# Designing a minibinder against Cerebellin 10

A tyrosine on a loop, close to the phenylalanine of a neighbouring strand, is the landmark of this site on Cerebellin 10 from Kryptolebias marmoratus. The binder is an 87-residue minibinder. All structures and binding effects here are computed, and none is an experimental finding.

Target sequence: NQTAEIERLKKNEEVKRVALSAALTVKETSIFGPYNTLTHAVFKNVLTNVGNAYNGETGFFTAPVKGAYHFEVHILSPVGSGYTAGAALMKNGQRTFTAYESQTSNYQSSSNGVILVLEVGDRVSVSATPNSKIFDNQNNHSTFSGHLLFTM

Starting binder: MEDRVFEVRSENKKVLVRGVIVDDELYVTQEELVSEDDDDDDPGIGDEEEIADKAFKLLKKNVDDEELYEKLKEKLLEAIESFFKNQ

The binder's third strand lies along target I31, F32 and Y35, while its other strands reach toward target K44, T58 and F60. Each trial changes the parent, meaning the best design so far. Changes always name binder residues.

## Trial 1: E31A/L33V

Q: Say whether E31A/L33V hurts or helps predicted binding.

A: Neither. Binder E31 rests against target F32 and forms a salt bridge with target K44, while binder L33 only grazes the target. Neither replacement keeps a steady contact. The pose shifts, trading some contacts for others, which may offset the loss. The parent stays.

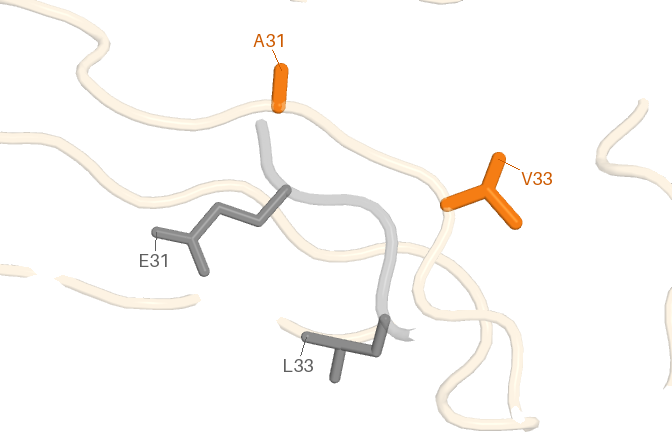
E31A/L33V, with the old binder laid onto the new pose, old side chains gray, new ones orange and no target residue near enough to draw. Throughout, dashed lines are the polar contacts of just the one model drawn; some don't hold up in repeat predictions, and the text doesn't count them.

## Trial 2: V22Y/E32F

Q: Suppose someone swapped in V22Y/E32F. Would that be a predicted upgrade?

A: No, a downgrade. In the parent, V22 nestles against target T58 and F60, and E32 pairs its backbone with target I31. The variant cannot be placed reliably. Tyrosine may be too large for the valine's spot, but either change could be responsible.

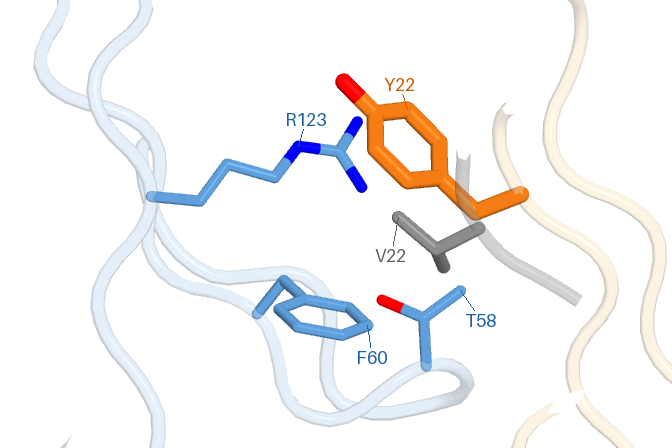
V22Y beside target T58, F60 and R123, with target residues in blue.

## Trial 3: V22I/E32F

Q: What happens to predicted affinity with V22I/E32F?

A: It falls, again without a dependable pose. Isoleucine is a much gentler replacement for the valine against target T58 and F60. Suspicion therefore turns to the shared E32F, although position 22 may simply tolerate no extra bulk.

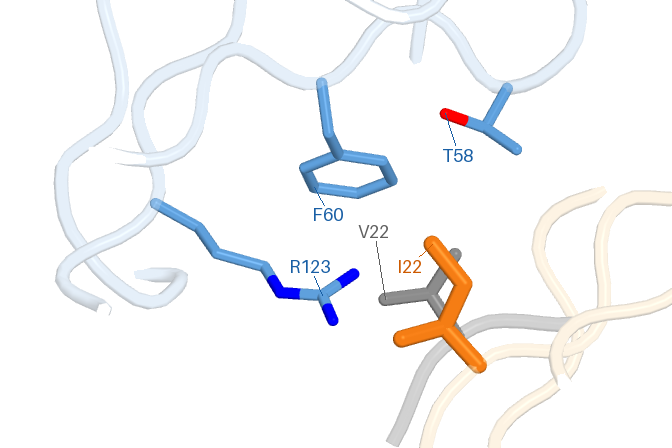
V22I beside target T58, F60 and R123.

## Trial 4: Y27N/E31A

Q: Does Y27N/E31A hurt or help modelled binding?

A: It hurts badly, leaving the binder's placement uncertain. Binder Y27 lays its ring against target H40 and F60, a surface that small, polar asparagine would cover poorly. Since E31A is tolerated in trial 1, losing the ring is the likelier cause.

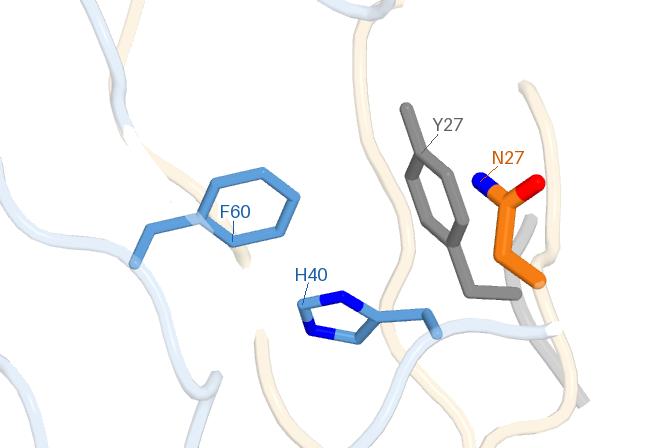
Y27N laid onto the parent's pose, near target H40 and F60.

## Trial 5: R18Q/T29W

Q: Would swapping in R18Q/T29W be an upgrade for predicted binding?

A: No, a downgrade, and no convincing complex emerges. Binder R18 lies against target V42 and K44, despite sharing the lysine's charge, and binder T29 touches target F32. Glutamine removes the like charge, but tryptophan may overcrowd the threonine's space.

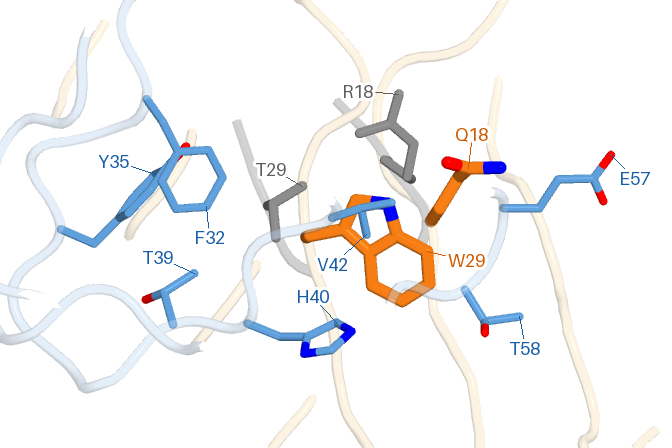
R18Q/T29W among target F32, Y35, H40, V42 and E57.

## Trial 6: V5K/R18K

Q: How does computed affinity respond to V5K/R18K?

A: It falls, and the pose is unresolved. Binder V5 sits against target E57 and T58, where a flexible, charged lysine may fit less well than a compact valine. R18K keeps the positive charge near target K44, and its share of the loss is unclear.

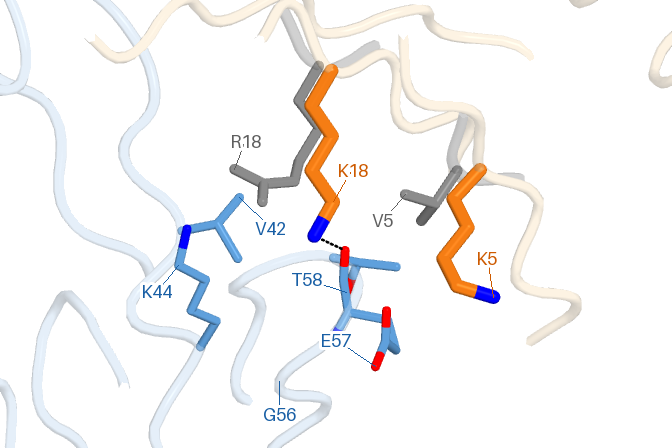
V5K/R18K near target V42, K44, E57 and T58.

## Trial 7: Y27G/T29N

Q: Say whether Y27G/T29N is expected to hurt or help binding.

A: It hurts greatly, with no trustworthy pose. Glycine strips away the ring that meets target H40 and F60, and asparagine replaces the threonine beside target F32. Both glycine and asparagine also favor strands less than the residues they replace. Together with trial 4, this suggests binder Y27 is an anchor.

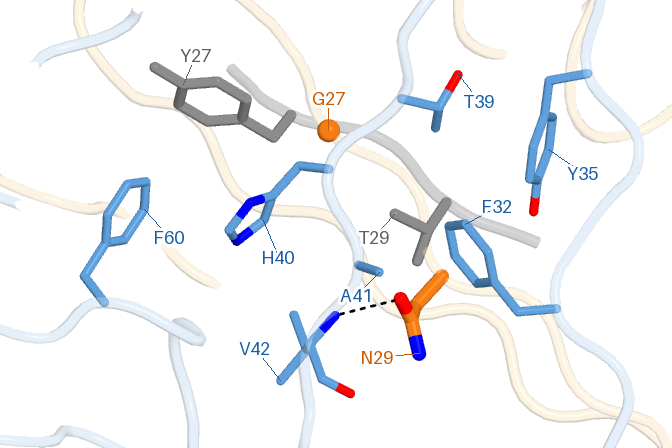
Y27G/T29N near target F32, Y35, H40 and F60.

## Trial 8: R18Y/E31M

Q: Suppose the binder carried R18Y/E31M. Is that a predicted upgrade?

A: No, more of a wash. Binder Y18 keeps the packing on target V42 and K44, sheds the like charge and hydrogen-bonds to the backbone of target E57. Binder M31 gives up target F32 and K44 for a backbone hydrogen bond to target Y35. Backbone pairing with target T29 and I31 disappears, perhaps cancelling the gains. The parent stays.

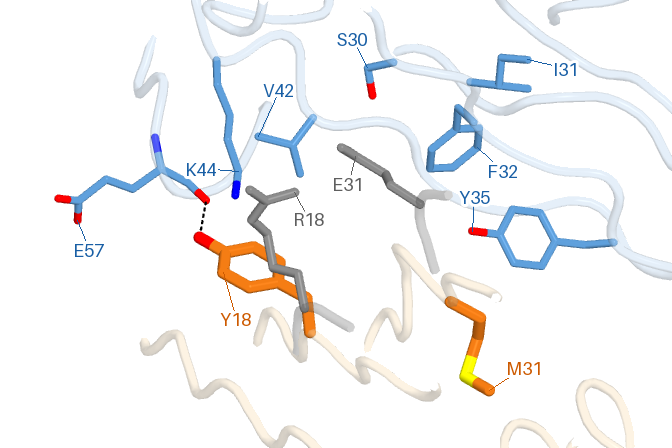
R18Y/E31M near target F32, Y35, V42, K44 and E57.

## Trial 9: V20A/F83L

Q: What happens to modelled affinity when V20A/F83L is introduced?

A: It falls, and the binder finds no clear position. Binder V20 contacts target T58, and binder F83, on the second helix, contacts target Y35. Both changes shrink a hydrophobic side chain, plausibly loosening the fit.

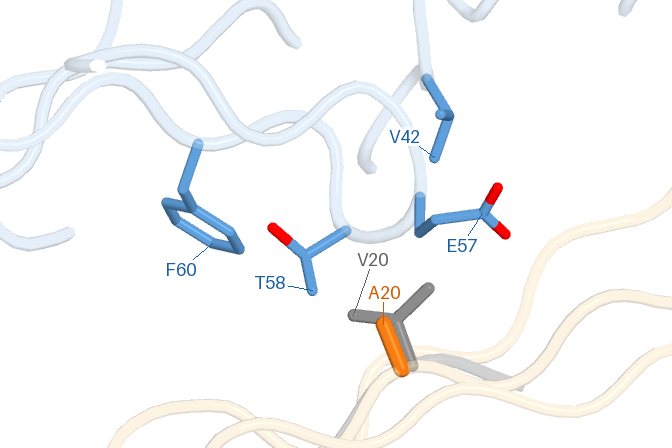
V20A near target V42, E57, T58 and F60.

## Trial 10: E32Y/V34P

Q: Does E32Y/V34P hurt or help predicted binding?

A: It helps, and this becomes the parent. Binder E32 and V34 pair their backbones with target I31 and T29, respectively, yet neither replacement holds a steady contact here. The contacts leave the gain unexplained, though proline may stiffen the loop that follows the third strand. An aromatic at position 32 is evidently acceptable in this setting.

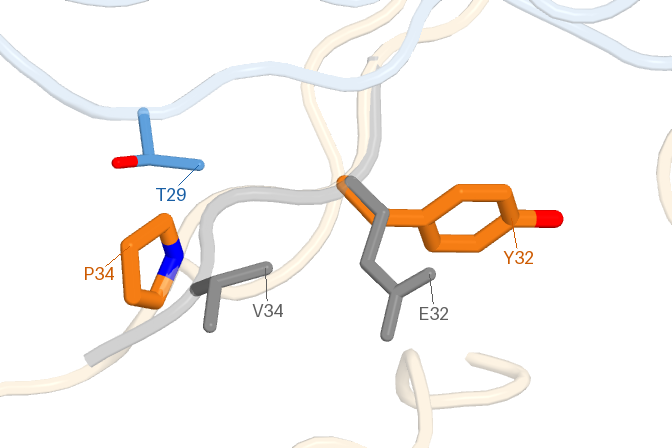
E32Y/V34P near target T29, with the old binder laid onto the new pose.

## Trial 11: D3P/L26F

Q: Suppose someone swapped in D3P/L26F. Would predicted binding get an upgrade?

A: No, a steep downgrade, with no credible pose. Proline cannot replace the salt bridge from binder D3 to target R123. Binder L26 has no steady target contact, so any harm from phenylalanine might act through the fold.

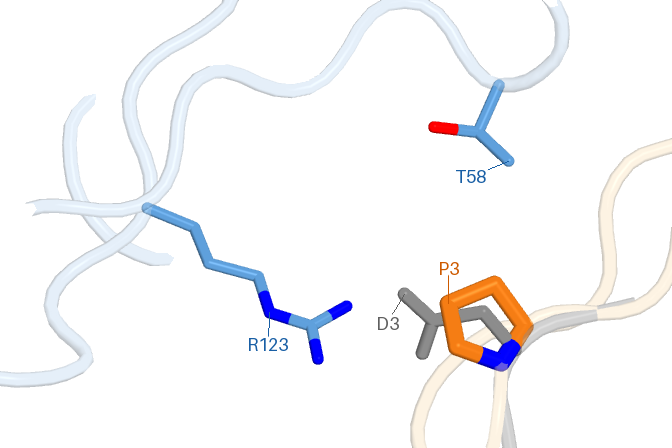
D3P near target T58 and R123.

## Trial 12: R18K/Q87M

Q: What does R18K/Q87M do to expected affinity?

A: It holds steady, and the parent stays. In this parent, R18 makes a salt bridge with target E57 and hydrogen-bonds to its backbone, while sitting near target K44. Lysine keeps none of this, and binder position 87 stays unengaged. The arginine's contacts seem dispensable, which points toward V5K as the problem in trial 6.

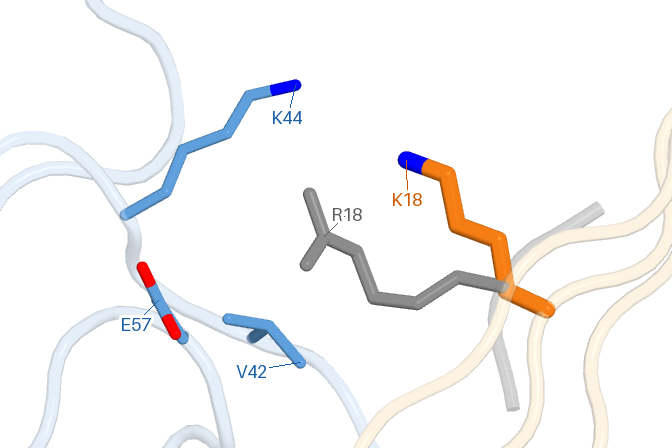
R18K near target V42, K44 and E57.

## Trial 13: D23R/E31S

Q: Say whether D23R/E31S hurts or helps computed binding.

A: It hurts severely, and the pose becomes unreliable. Binder D23 and E31 form salt bridges with target R123 and K44, respectively. Other replacements at position 31 are tolerated in trials 1 and 8, so placing a positive charge against target R123 is the stronger suspect.

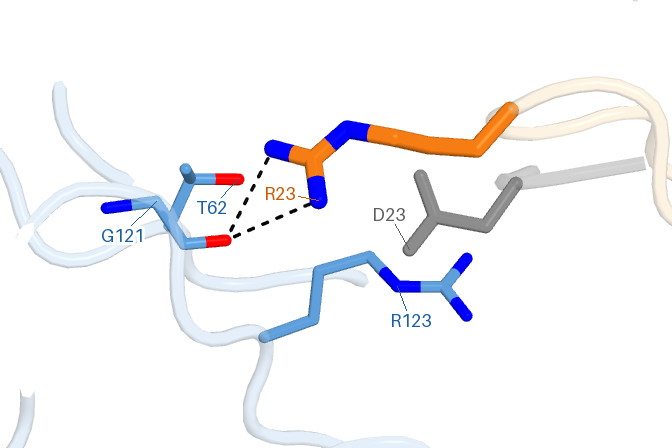
D23R near target T62, G121 and R123.

## Trial 14: D3P/E67K

Q: Is swapping in D3P/E67K a predicted upgrade?

A: No, a downgrade, with no settled placement. Binder E67, on the second helix, has no steady target contact, while D3P again removes an acid paired with target R123. Losses with different partner changes implicate D3P, through either the missing charge or proline's backbone constraint.

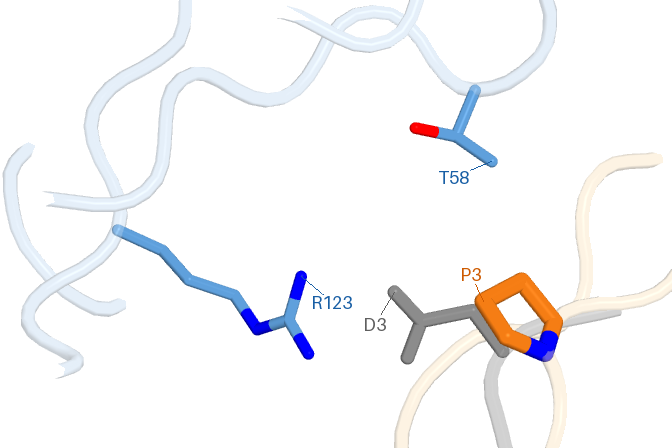
D3P beside target T58 and R123.

## Trial 15: R9E/L72F

Q: What happens to predicted affinity when R9E/L72F is introduced?

A: It rises, giving a new parent. Binder R9, paired with target E28 at the start, has no steady contact by now, whereas E9 forms a salt bridge with target K27. Binder E7 also pairs with target K44, and binder E31 hydrogen-bonds to target S30. Better charge matching is a plausible cause, though helix position 72, unengaged before and after, could contribute through the fold.

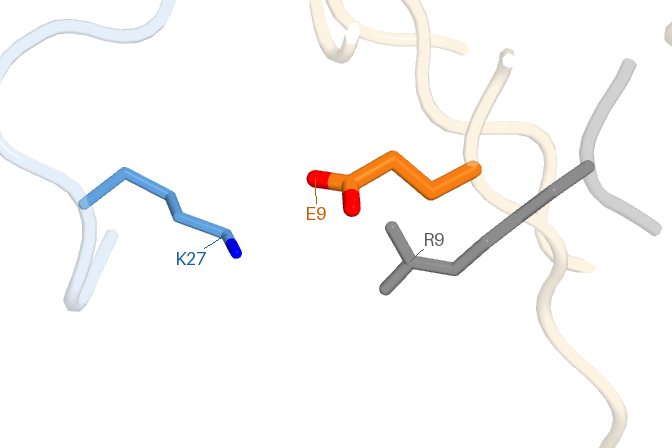
R9E beside target K27.

## Trial 16: T29S/F56L

Q: Does T29S/F56L hurt or help modelled binding?

A: It helps, and both changes carry forward. Binder S29 touches target F32 just as threonine does, and position 56, on the first helix, makes no steady target contact either way. Binder D3 loses its bridge to target R123, and binder R18 its bonds to target E57. The contacts do not account for the improvement.

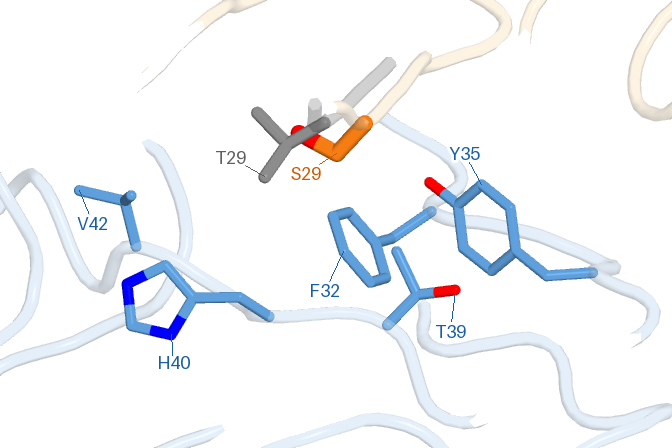
T29S among target F32, Y35, T39, H40 and V42.

## Trial 17: E2P/L33Y/A79S

Q: Suppose someone swapped in E2P/L33Y/A79S. Would that upgrade predicted binding?

A: Yes, an upgrade, and it becomes the parent. Binder Y33 lies against target K27 and S30 as leucine does, perhaps with a broader face for the lysine's chain. Binder positions 2 and 79 remain unengaged. Target R123 regains its bridge to binder D3 and now touches binder V22, although binder E7 nears like-charged target E57 and binder E31 leaves target F32. No single change can take the credit.

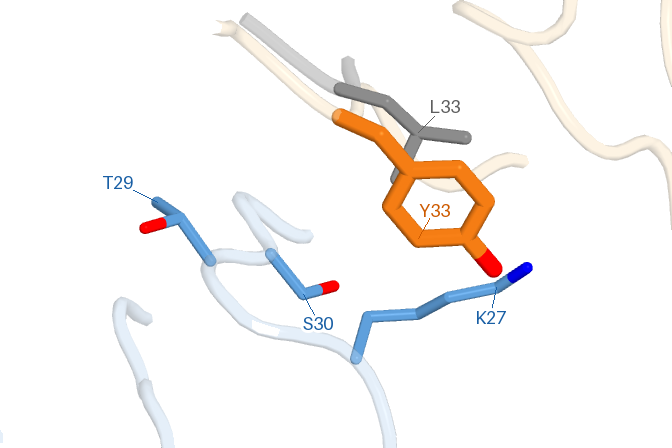
L33Y near target K27, T29 and S30.

## Trial 18: Q30L/D42E

Q: What happens to computed affinity with Q30L/D42E?

A: It falls. Binder L30 keeps glutamine's backbone hydrogen bond to target Y35, and binder loop position 42 has no steady contact before or after. New contacts even appear: binder E31 with target F32, binder F83 with target Y35, and binder N86 with target Y83. They leave the loss unexplained.

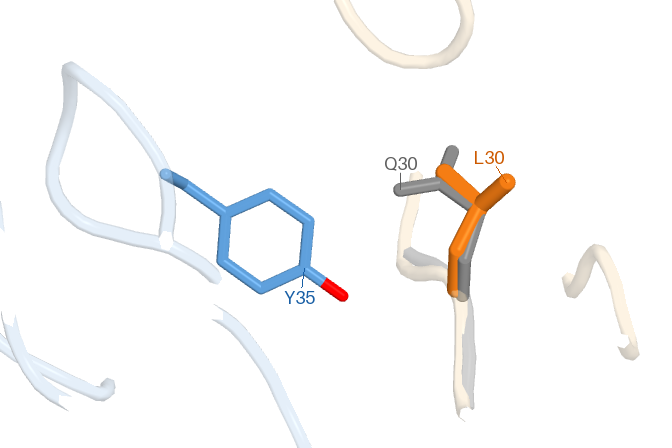
Q30L beside target Y35.

## Trial 19: Q30L/D39P/D64K

Q: Say whether Q30L/D39P/D64K hurts or helps predicted binding.

A: It hurts. The backbone bond to target Y35 survives, binder loop positions 39 and 64 stay unengaged, and the same extra contacts appear as in trial 18. The shared Q30L is the likely cause, though the contacts do not reveal why.

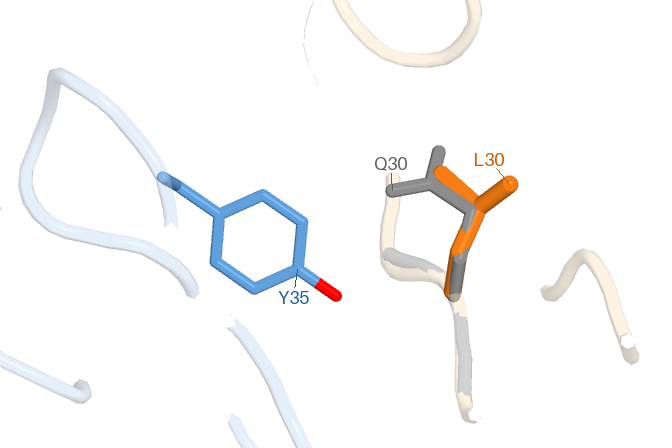
Q30L next to target Y35.

## What this target wants

The best design comes from trial 17 and combines E2P/R9E/T29S/E32Y/L33Y/V34P/F56L/L72F/A79S. Its predicted binding is far better than the start's, and its interface is modelled with confidence.

Final binder: MPDRVFEVESENKKVLVRGVIVDDELYVSQEYYPSEDDDDDDPGIGDEEEIADKALKLLKKNVDDEELYEKFKEKLLESIESFFKNQ

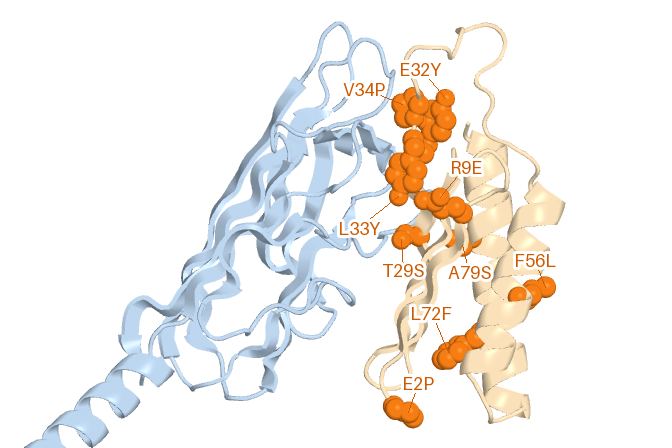
The final complex, with the target pale blue, the binder pale orange and side chains that differ from the start as orange spheres.

Because changes come in groups, individual preferences are inferences. The predictions favor a third strand with aromatic Y27 against target H40 and F60, a small serine at position 29 against target F32, and Q30 beside target Y35. In the final model, binder Y32 pairs its backbone with target I31, binder Y33 covers target K27 and S30, and binder P34 rests on target T29 and I31.

They also favor compact valines at binder positions 5, 20 and 22 around target T58, and acids facing the target's positive charges: binder D3 and D23 at target R123, binder E7 at target K44, and binder E9 at target K27. Binder positions 18 and 31 appear more forgiving.

The predictions argue against removing the ring at binder position 27, facing target R123 with another arginine, or placing proline at binder position 3 or leucine at 30. More tentatively, they disfavor extra bulk at binder positions 22 and 29.